# A helical minibinder against a bacterial cysteine methyltransferase

The surface that the binder came to cover on this bacterial cysteine methyltransferase comprises two helical stretches and their neighbouring loops, where aromatic and aliphatic side chains lie among acidic and basic ones.

Target sequence: MSFFKEVYRVVKKIPKGKVLSYGQVAAMLGNPRAARQVGWALNGLQKSEKGMTETPWWRVVNKVGYLSIRGDDPTVKFLQRELLEKEGIKVSEEMVVDMDVYGWRQ

Starting binder, 66 residues: SASEFERIEEEILKAFQALLRYILRRAGDDESDEDIISIANALIQLFRAFRRLLRAAAAAEEEEEQ

A model of the two together, with the target as the first chain:
Amino acid sequence: MSFFKEVYRVVKKIPKGKVLSYGQVAAMLGNPRAARQVGWALNGLQKSEKGMTETPWWRVVNKVGYLSIRGDDPTVKFLQRELLEKEGIKVSEEMVVDMDVYGWRQ
Amino acid sequence: SASEFERIEEEILKAFQALLRYILRRAGDDESDEDIISIANALIQLFRAFRRLLRAAAAAEEEEEQ
């Protein structure tokens, strides 16, 4: 199974209302230094609408809880915030999620 | 002017955000997540196209003013 497919499999396990960091996803795959590559895999989902809906990419944030997918694209950042808030996750005005409250303990 | 193009870009971004919230709020009851995300992606691509056009227009105006 490719690394990208492994990333998607792990991200699909994140429960509604919880988040992981890119580094936590990488660590779950046995490669804790691959956080950047996790980001690349999630950015690749935009090539398929099915990939965008089947894999809850919005539940992945950076290590401090900042919504940083797609290099701070404001339109994607707004979408991510709205999807998280729909799940009951509070997102600050600075676009940060409280990892102590919403971080998934797998 | 460059400042006017920046203001227009901000207004479009605010409109995009409001429309996104509206769609996500209404669709939570009846629509599949797949359809909602597809519409949101189409809106994202439309906003990106408008931004490219606005920035091209701003660059052309600045060149003309030199």
């Amino acid at each position: 199974m490719s690394f990208f497919k492994e990333v998607y499999r792990v991200v699909k396990k994140i429960p509604k209302g919880k988040v992981l960091s890119y580094g936590q996803v990488a660590a779950m795959l046995g490669n804790p230094r691959a956080a950047r590559q996790v980001g690349w895999a999630l950015n690749g989902l935009q090539k398929s609408e099915k990939g965008m809906t089947e894999t809850p990419w919005w539940r992945v944030v950076n290590k401090v809880g900042y919504l940083s997918i797609r290099g701070d694209d404001p339109t994607v950042k707004f979408l991510q915030r709205e999807l998280l808030e729909k799940e009951g996750i509070k997102v600050s005005e600075e676009m940060v999620v409280d990892m102590d409250v919403y971080g998934w303990r797998q | 002017s460059a400042s006017e193009f920046e203001r227009i870009e901000e207004e479009i971004l605010k409109a995009f955000q409001a429309l996104l919230r509206y769609i996500l709020r209404r669709a939570g009851d009846d629509e599949s997540d797949e359809d909602i995300i597809s519409i949101a992606n189409a809106l994202i691509q439309l906003f990106r196209a408008f931004r490219r056009l606005l920035r091209a227009a701003a660059a052309a105006e600045e060149e003309e003013e030199q």

All structures were computed, as was every verdict on whether binding rose or fell; nothing was measured. Each mutant was built from, and compared with, the best design so far, called the incumbent. Substitutions always refer to the binder.

## F47Y

Phe47, in the binder's second helix, had no assignable contacts because the starting design could not be placed reliably on the target. With F47Y, predicted binding rose sharply, and the mutant became the incumbent. Tyr47 packed against the target's Asp73 and Thr75. The added hydroxyl probably suited these polar neighbours, although no hydrogen bond was identified.

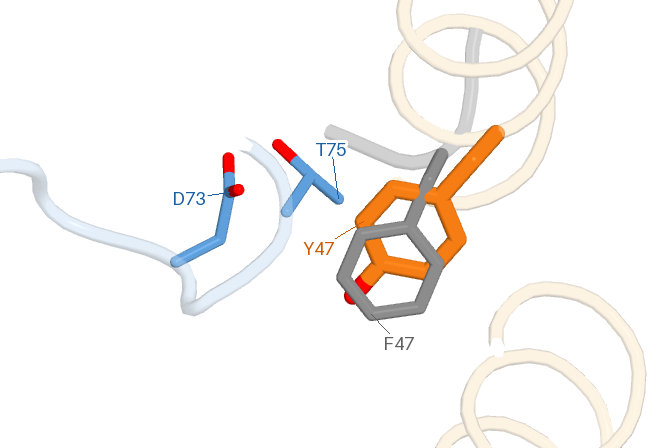
F47Y beside target Asp73 and Thr75, with the old side chain gray, the new one orange and target residues blue. Throughout, dashed lines are the polar contacts of just the one model drawn; the text counts only contacts that most of the models share.

## R51L

Arg51, a turn further along, packed against the target's Asp73 and formed a salt bridge with it. In the model, R51L severely impaired recognition and was discarded. No dependable binding arrangement remained, suggesting that the charge pair, which leucine cannot form, anchored the helix.

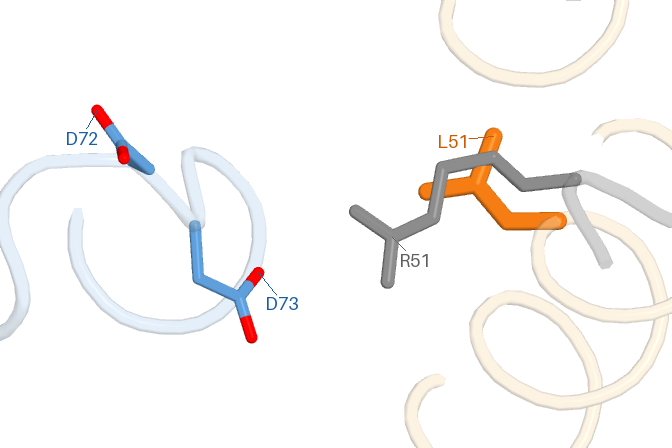
R51L with target Asp72 and Asp73.

## A40I

Ala40, in the second helix, rested on the target's Leu79. The A40I mutant was predicted to bind less well and was dropped. Ile40 still met Leu79, but although contacts appeared elsewhere, binder Phe16 lost target Phe78 and binder Ile37 lost target Trp58. The larger side chain may have pushed the helices out of position.

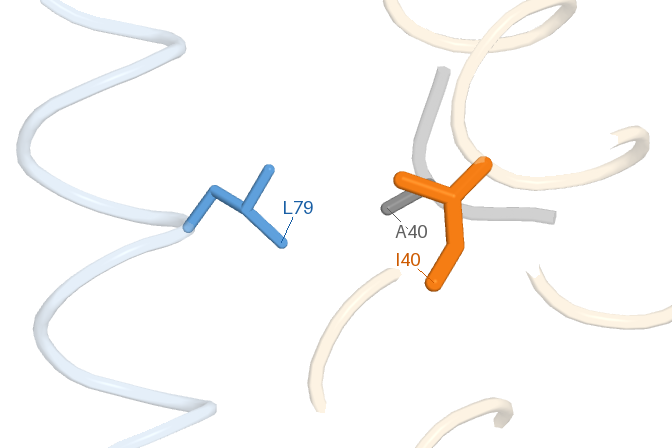
A40I with target Leu79.

## Y47Q

Tyr47 lay against the target's Asp73 and Thr75. With Y47Q, computed binding fell steeply, so tyrosine stayed. The mutant had no well-defined position on the target. Since neither phenylalanine nor polar glutamine gave one, the site appeared to favor a ring and a polar tip together.

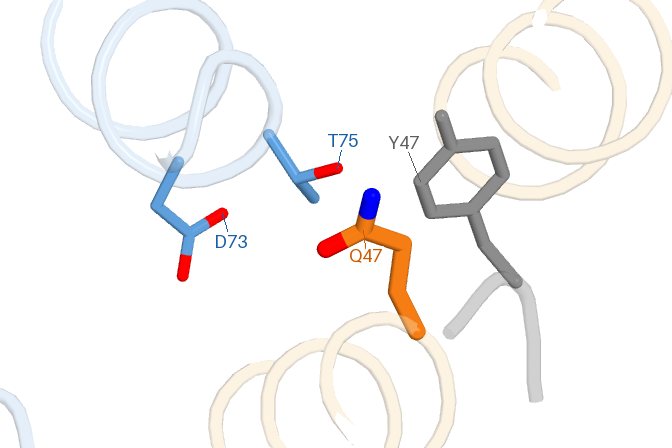
Y47Q with target Asp73 and Thr75.

## G28P, D33S and A40I

The backbone of loop residue Gly28 hydrogen-bonded to the target's Lys86. In the second helix, Asp33 packed on target Trp58, near the like-charged Glu87, and Ala40 touched Leu79. Together, the substitutions impaired predicted recognition and were not kept.

Pro28 only grazed Lys86, Ser33 had no lasting contact, and Ile40 remained on Leu79. The same Phe78 and Trp58 contacts vanished as with A40I alone, so that substitution may again have contributed.

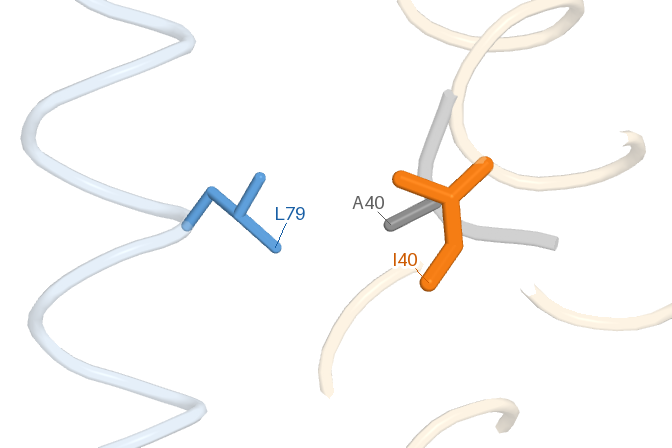
A40I, within the triple mutant, with target Leu79.

## L13V

Leu13, in the first helix, packed against the target's Pro74 and Phe78. The L13V mutant was expected to bind more weakly and was set aside. Val13 retained Phe78 but lost Pro74, probably because it was too short to span both.

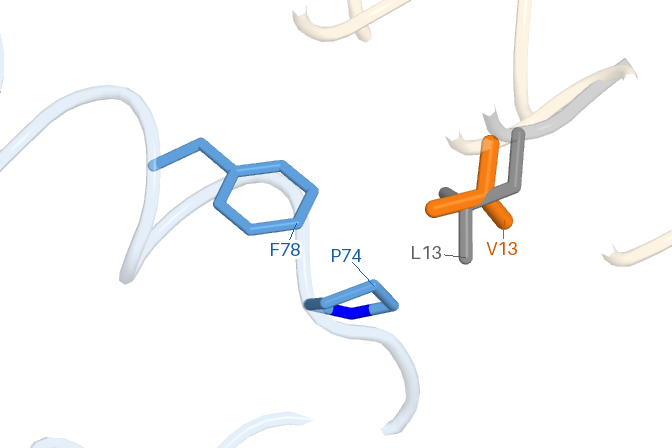
L13V with target Pro74 and Phe78.

## L20V

Leu20, also in the first helix, touched the target's Phe78 and Leu79. Predicted binding declined with L20V, and leucine was retained. Val20 reached only Phe78, a ring that binder Leu13 and Phe16 now lost, while binder Arg48 lost its hydrogen bond to target Thr75. Shortening this side chain apparently shifted the interface, and new contacts elsewhere did not compensate.

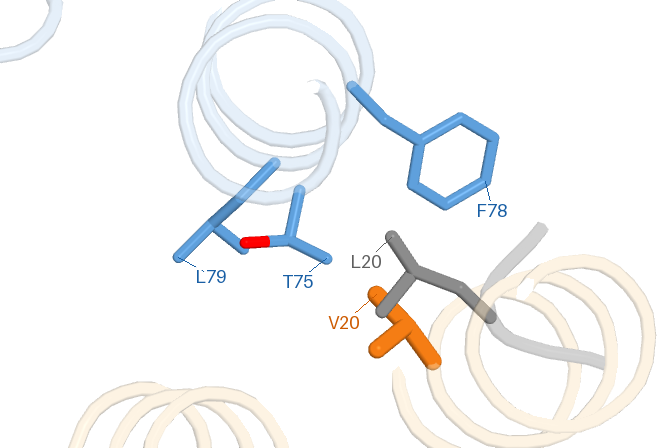
L20V with target Thr75, Phe78 and Leu79.

## L13F

L13F put an aromatic ring where leucine met the target's Pro74 and Phe78. The model indicated poorer recognition, and the incumbent stood. Phe13 packed on Pro74 and Thr75 instead, and the binder again lost Phe16's contact with Phe78 and Arg48's bond to Thr75. With both a smaller and a larger residue faring worse, leucine's shape seemed to matter.

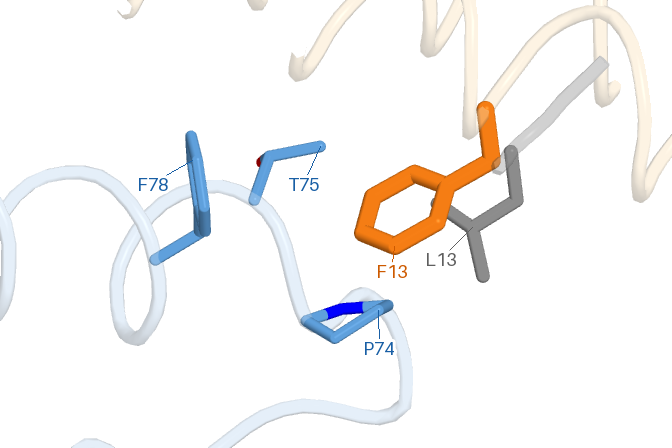
L13F with target Pro74, Thr75 and Phe78.

## F16Y and L20Y

In the first helix, Phe16 packed on the target's Thr75 and Phe78, and Leu20 on Phe78 and Leu79. The double tyrosine mutant was predicted to bind far worse and was rejected. It could not be placed reliably. Extra bulk and buried hydroxyls may have disrupted the largely nonpolar patch, but neither substitution was tested alone.

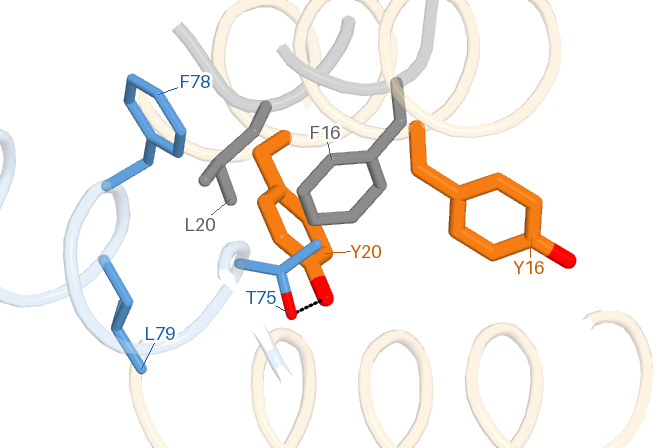
F16Y and L20Y with target Thr75, Phe78 and Leu79.

## L13E, A40V and R51E

Binder Leu13 contacted the target's Pro74 and Phe78, Ala40 touched Leu79, and Arg51 paired with Asp73. With all three replaced, computed binding dropped sharply, and none was carried forward. No credible complex emerged. Glu51 would be expected to repel Asp73, Glu13 to bring charge into a nonpolar contact, and Val40 to crowd Leu79; their shares could not be separated.

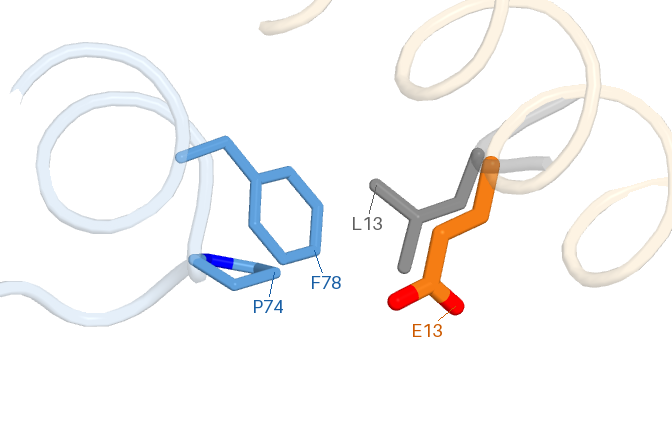
L13E, with the mutant overlaid on the incumbent's pose, beside target Pro74 and Phe78.

## E31A

Glu31, in the loop between the binder's helices, made no persistent contact with the target. E31A enhanced modelled recognition and gave a new incumbent. Ala31 formed a backbone hydrogen bond to the target's Lys86. Removing a charge near an acidic surface may have let the loop settle closer.

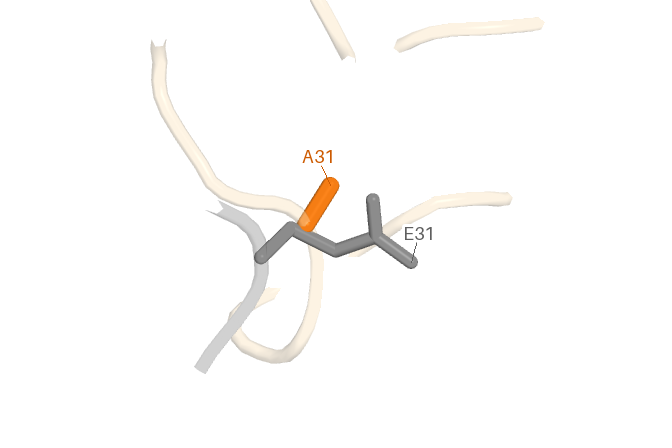
E31A, with no target residue near enough to be drawn.

## Q17V and D33P

Gln17, in the first helix, packed on the target's Phe78, while Asp33, early in the second, lay on Trp58 near Glu87. This mutant was predicted to bind better, and both substitutions were kept.

Val17 and Pro33 held the same aromatic partners, though binder Leu20 lost Phe78. Nonpolar side chains plausibly suited the rings, and proline removed the repulsion with Glu87 while fitting the start of a helix. Neither could be credited alone.

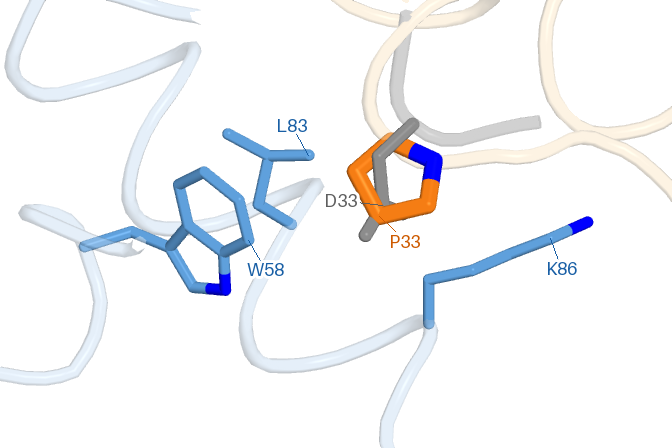
D33P with target Trp58, Leu83 and Lys86.

## E34Y and I37S

In the second helix, Glu34 touched the target's Thr53, and Ile37 packed among Met52, Thr53 and Leu83. With E34Y and I37S, predicted binding fell far below the incumbent's, and both were discarded. Tyr34 merely brushed Thr53, Ser37 made only glancing contacts, and binder Ile36 lost Leu83. Loss of isoleucine's nonpolar bulk was a likely cause, though tyrosine may have contributed.

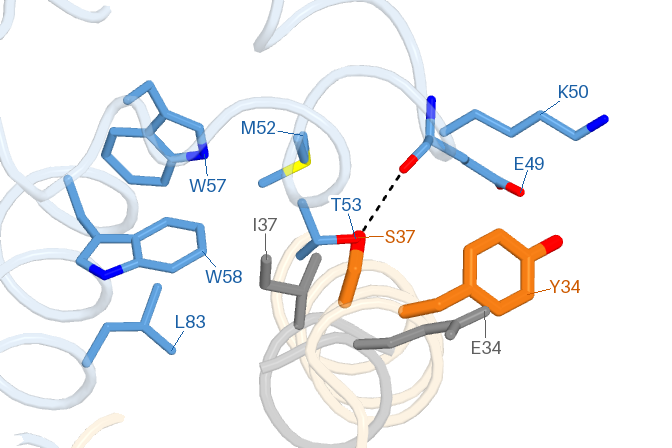
I37S and E34Y with target residues including Met52, Thr53, Trp58 and Leu83.

## I36L and S38T

On the same helix, Ile36 packed against the target's Leu83 and Lys86, and Ser38 scarcely reached Glu49. The pair improved computed recognition and joined the incumbent. Leu36 kept both partners, and Thr38 hydrogen-bonded to Glu49. Binder Leu20 also regained target Phe78, and binder Arg25 formed a salt bridge with target Glu85. The gain may have reflected better seating of both helices.

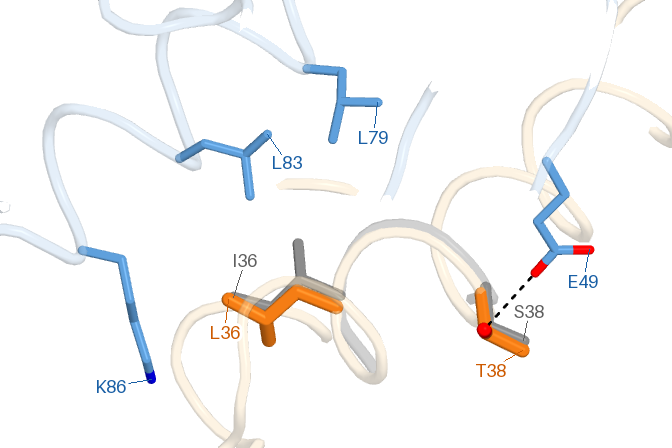
I36L and S38T with target Glu49, Leu79, Leu83 and Lys86.

## L20F and N41Y

Leu20 now touched the target's Phe78 and Glu82, while Asn41, in the second helix, only skimmed Glu49. The mutant was expected to bind much more weakly and was dropped.

Phe20 packed on Phe78 and Leu79, and Tyr41 on Ser48, Glu49 and Met52. However, binder Arg21 lost its salt bridge to target Glu85, and binder Leu24 its backbone hydrogen bond to target Lys86. One or both rings may have displaced the first helix.

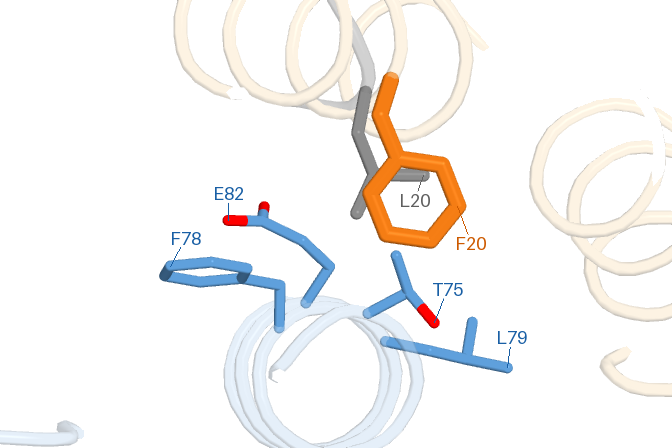
L20F with target Thr75, Phe78, Leu79 and Glu82.

## L13I and I44V

Leu13 rested on the target's Pro74, and Ile44, in the second helix, on Thr75. These conservative substitutions lowered predicted binding drastically and were not retained. No reliable placement survived. Altered branching at 13 and lost reach at 44 may have loosened adjoining contacts, but the contacts did not explain so large an effect.

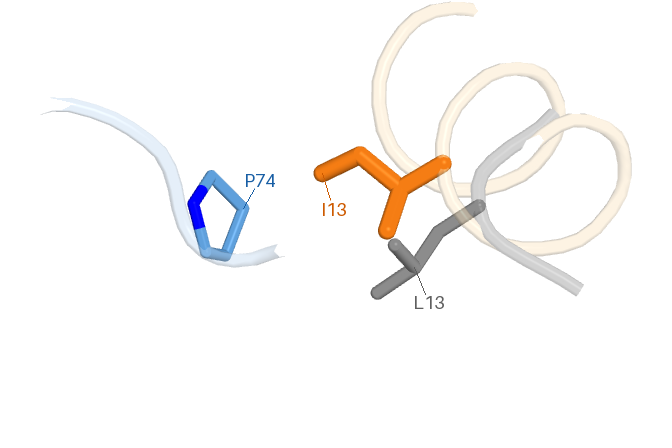
L13I with target Pro74.

## L24V, E34A and N41L

Leu24, late in the first helix, packed on the target's Glu82 and hydrogen-bonded through its backbone to Lys86. Glu34 touched target Thr53, and Asn41 grazed Glu49. The model favored the triple mutant, which became the incumbent.

Val24 kept its contacts and added packing on Lys86, Ala34 stayed on Thr53, and Leu41 packed on Glu49 and Met52. Added nonpolar contact and one fewer acid near Glu49 were plausible reasons, though no substitution was isolated.

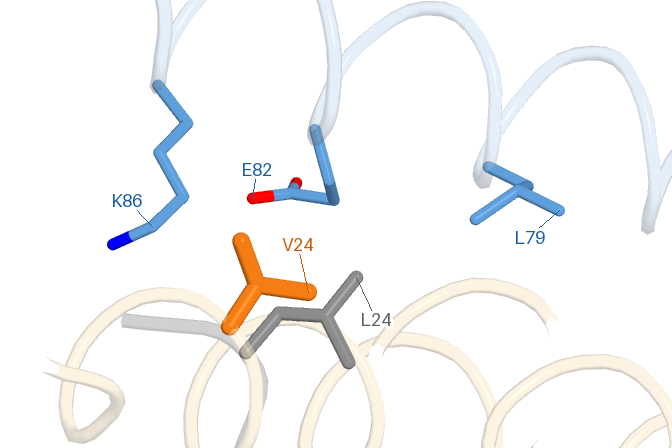
L24V with target Leu79, Glu82 and Lys86.

## The final design

That mutant was the best overall, carrying Q17V, L24V, E31A, D33P, E34A, I36L, S38T, N41L and F47Y. It was predicted to bind far better than the start, through a confidently modelled interface.

Final sequence: SASEFERIEEEILKAFVALLRYIVRRAGDDASPADLITIALALIQLYRAFRRLLRAAAAAEEEEEQ

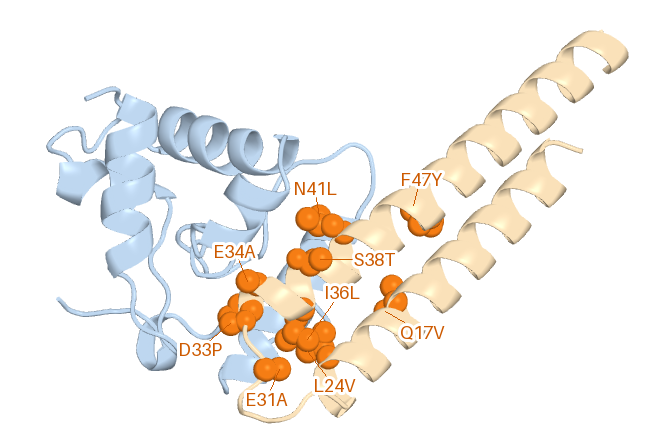
The final complex, with the target pale blue, the binder pale orange and side chains that differ from the start as orange spheres.

## What the target favored

At the target's Asp73 and Thr75, the predictions favored tyrosine at binder position 47 and arginine at 51, with Arg48 alongside. Along target Pro74, Thr75, Phe78 and Leu79, they favored closely fitted nonpolar residues: leucine at 13 and 20 and alanine at 40, accompanied by Phe16, Val17 and Ile44.

The patch of target Met52, Thr53, Trp58 and Leu83 accommodated binder Ile37, with Pro33, Ala34 and Leu41 around it. At the edges, binder Thr38 bonded to target Glu49, Arg21 and Arg25 paired with Glu85, and the backbone of residues 24, 27 and 28 engaged Lys86.

Mutants that shed acids at 31, 33 and 34 for alanine or proline were preferred, though only E31A was tested alone. The predictions argued against removing the charge at 51, replacing Tyr47, enlarging Ala40 or resizing Leu13 and Leu20. Less certainly, since these came in combinations, they also disfavored a small polar residue at 37 and added aromatic bulk within the interface.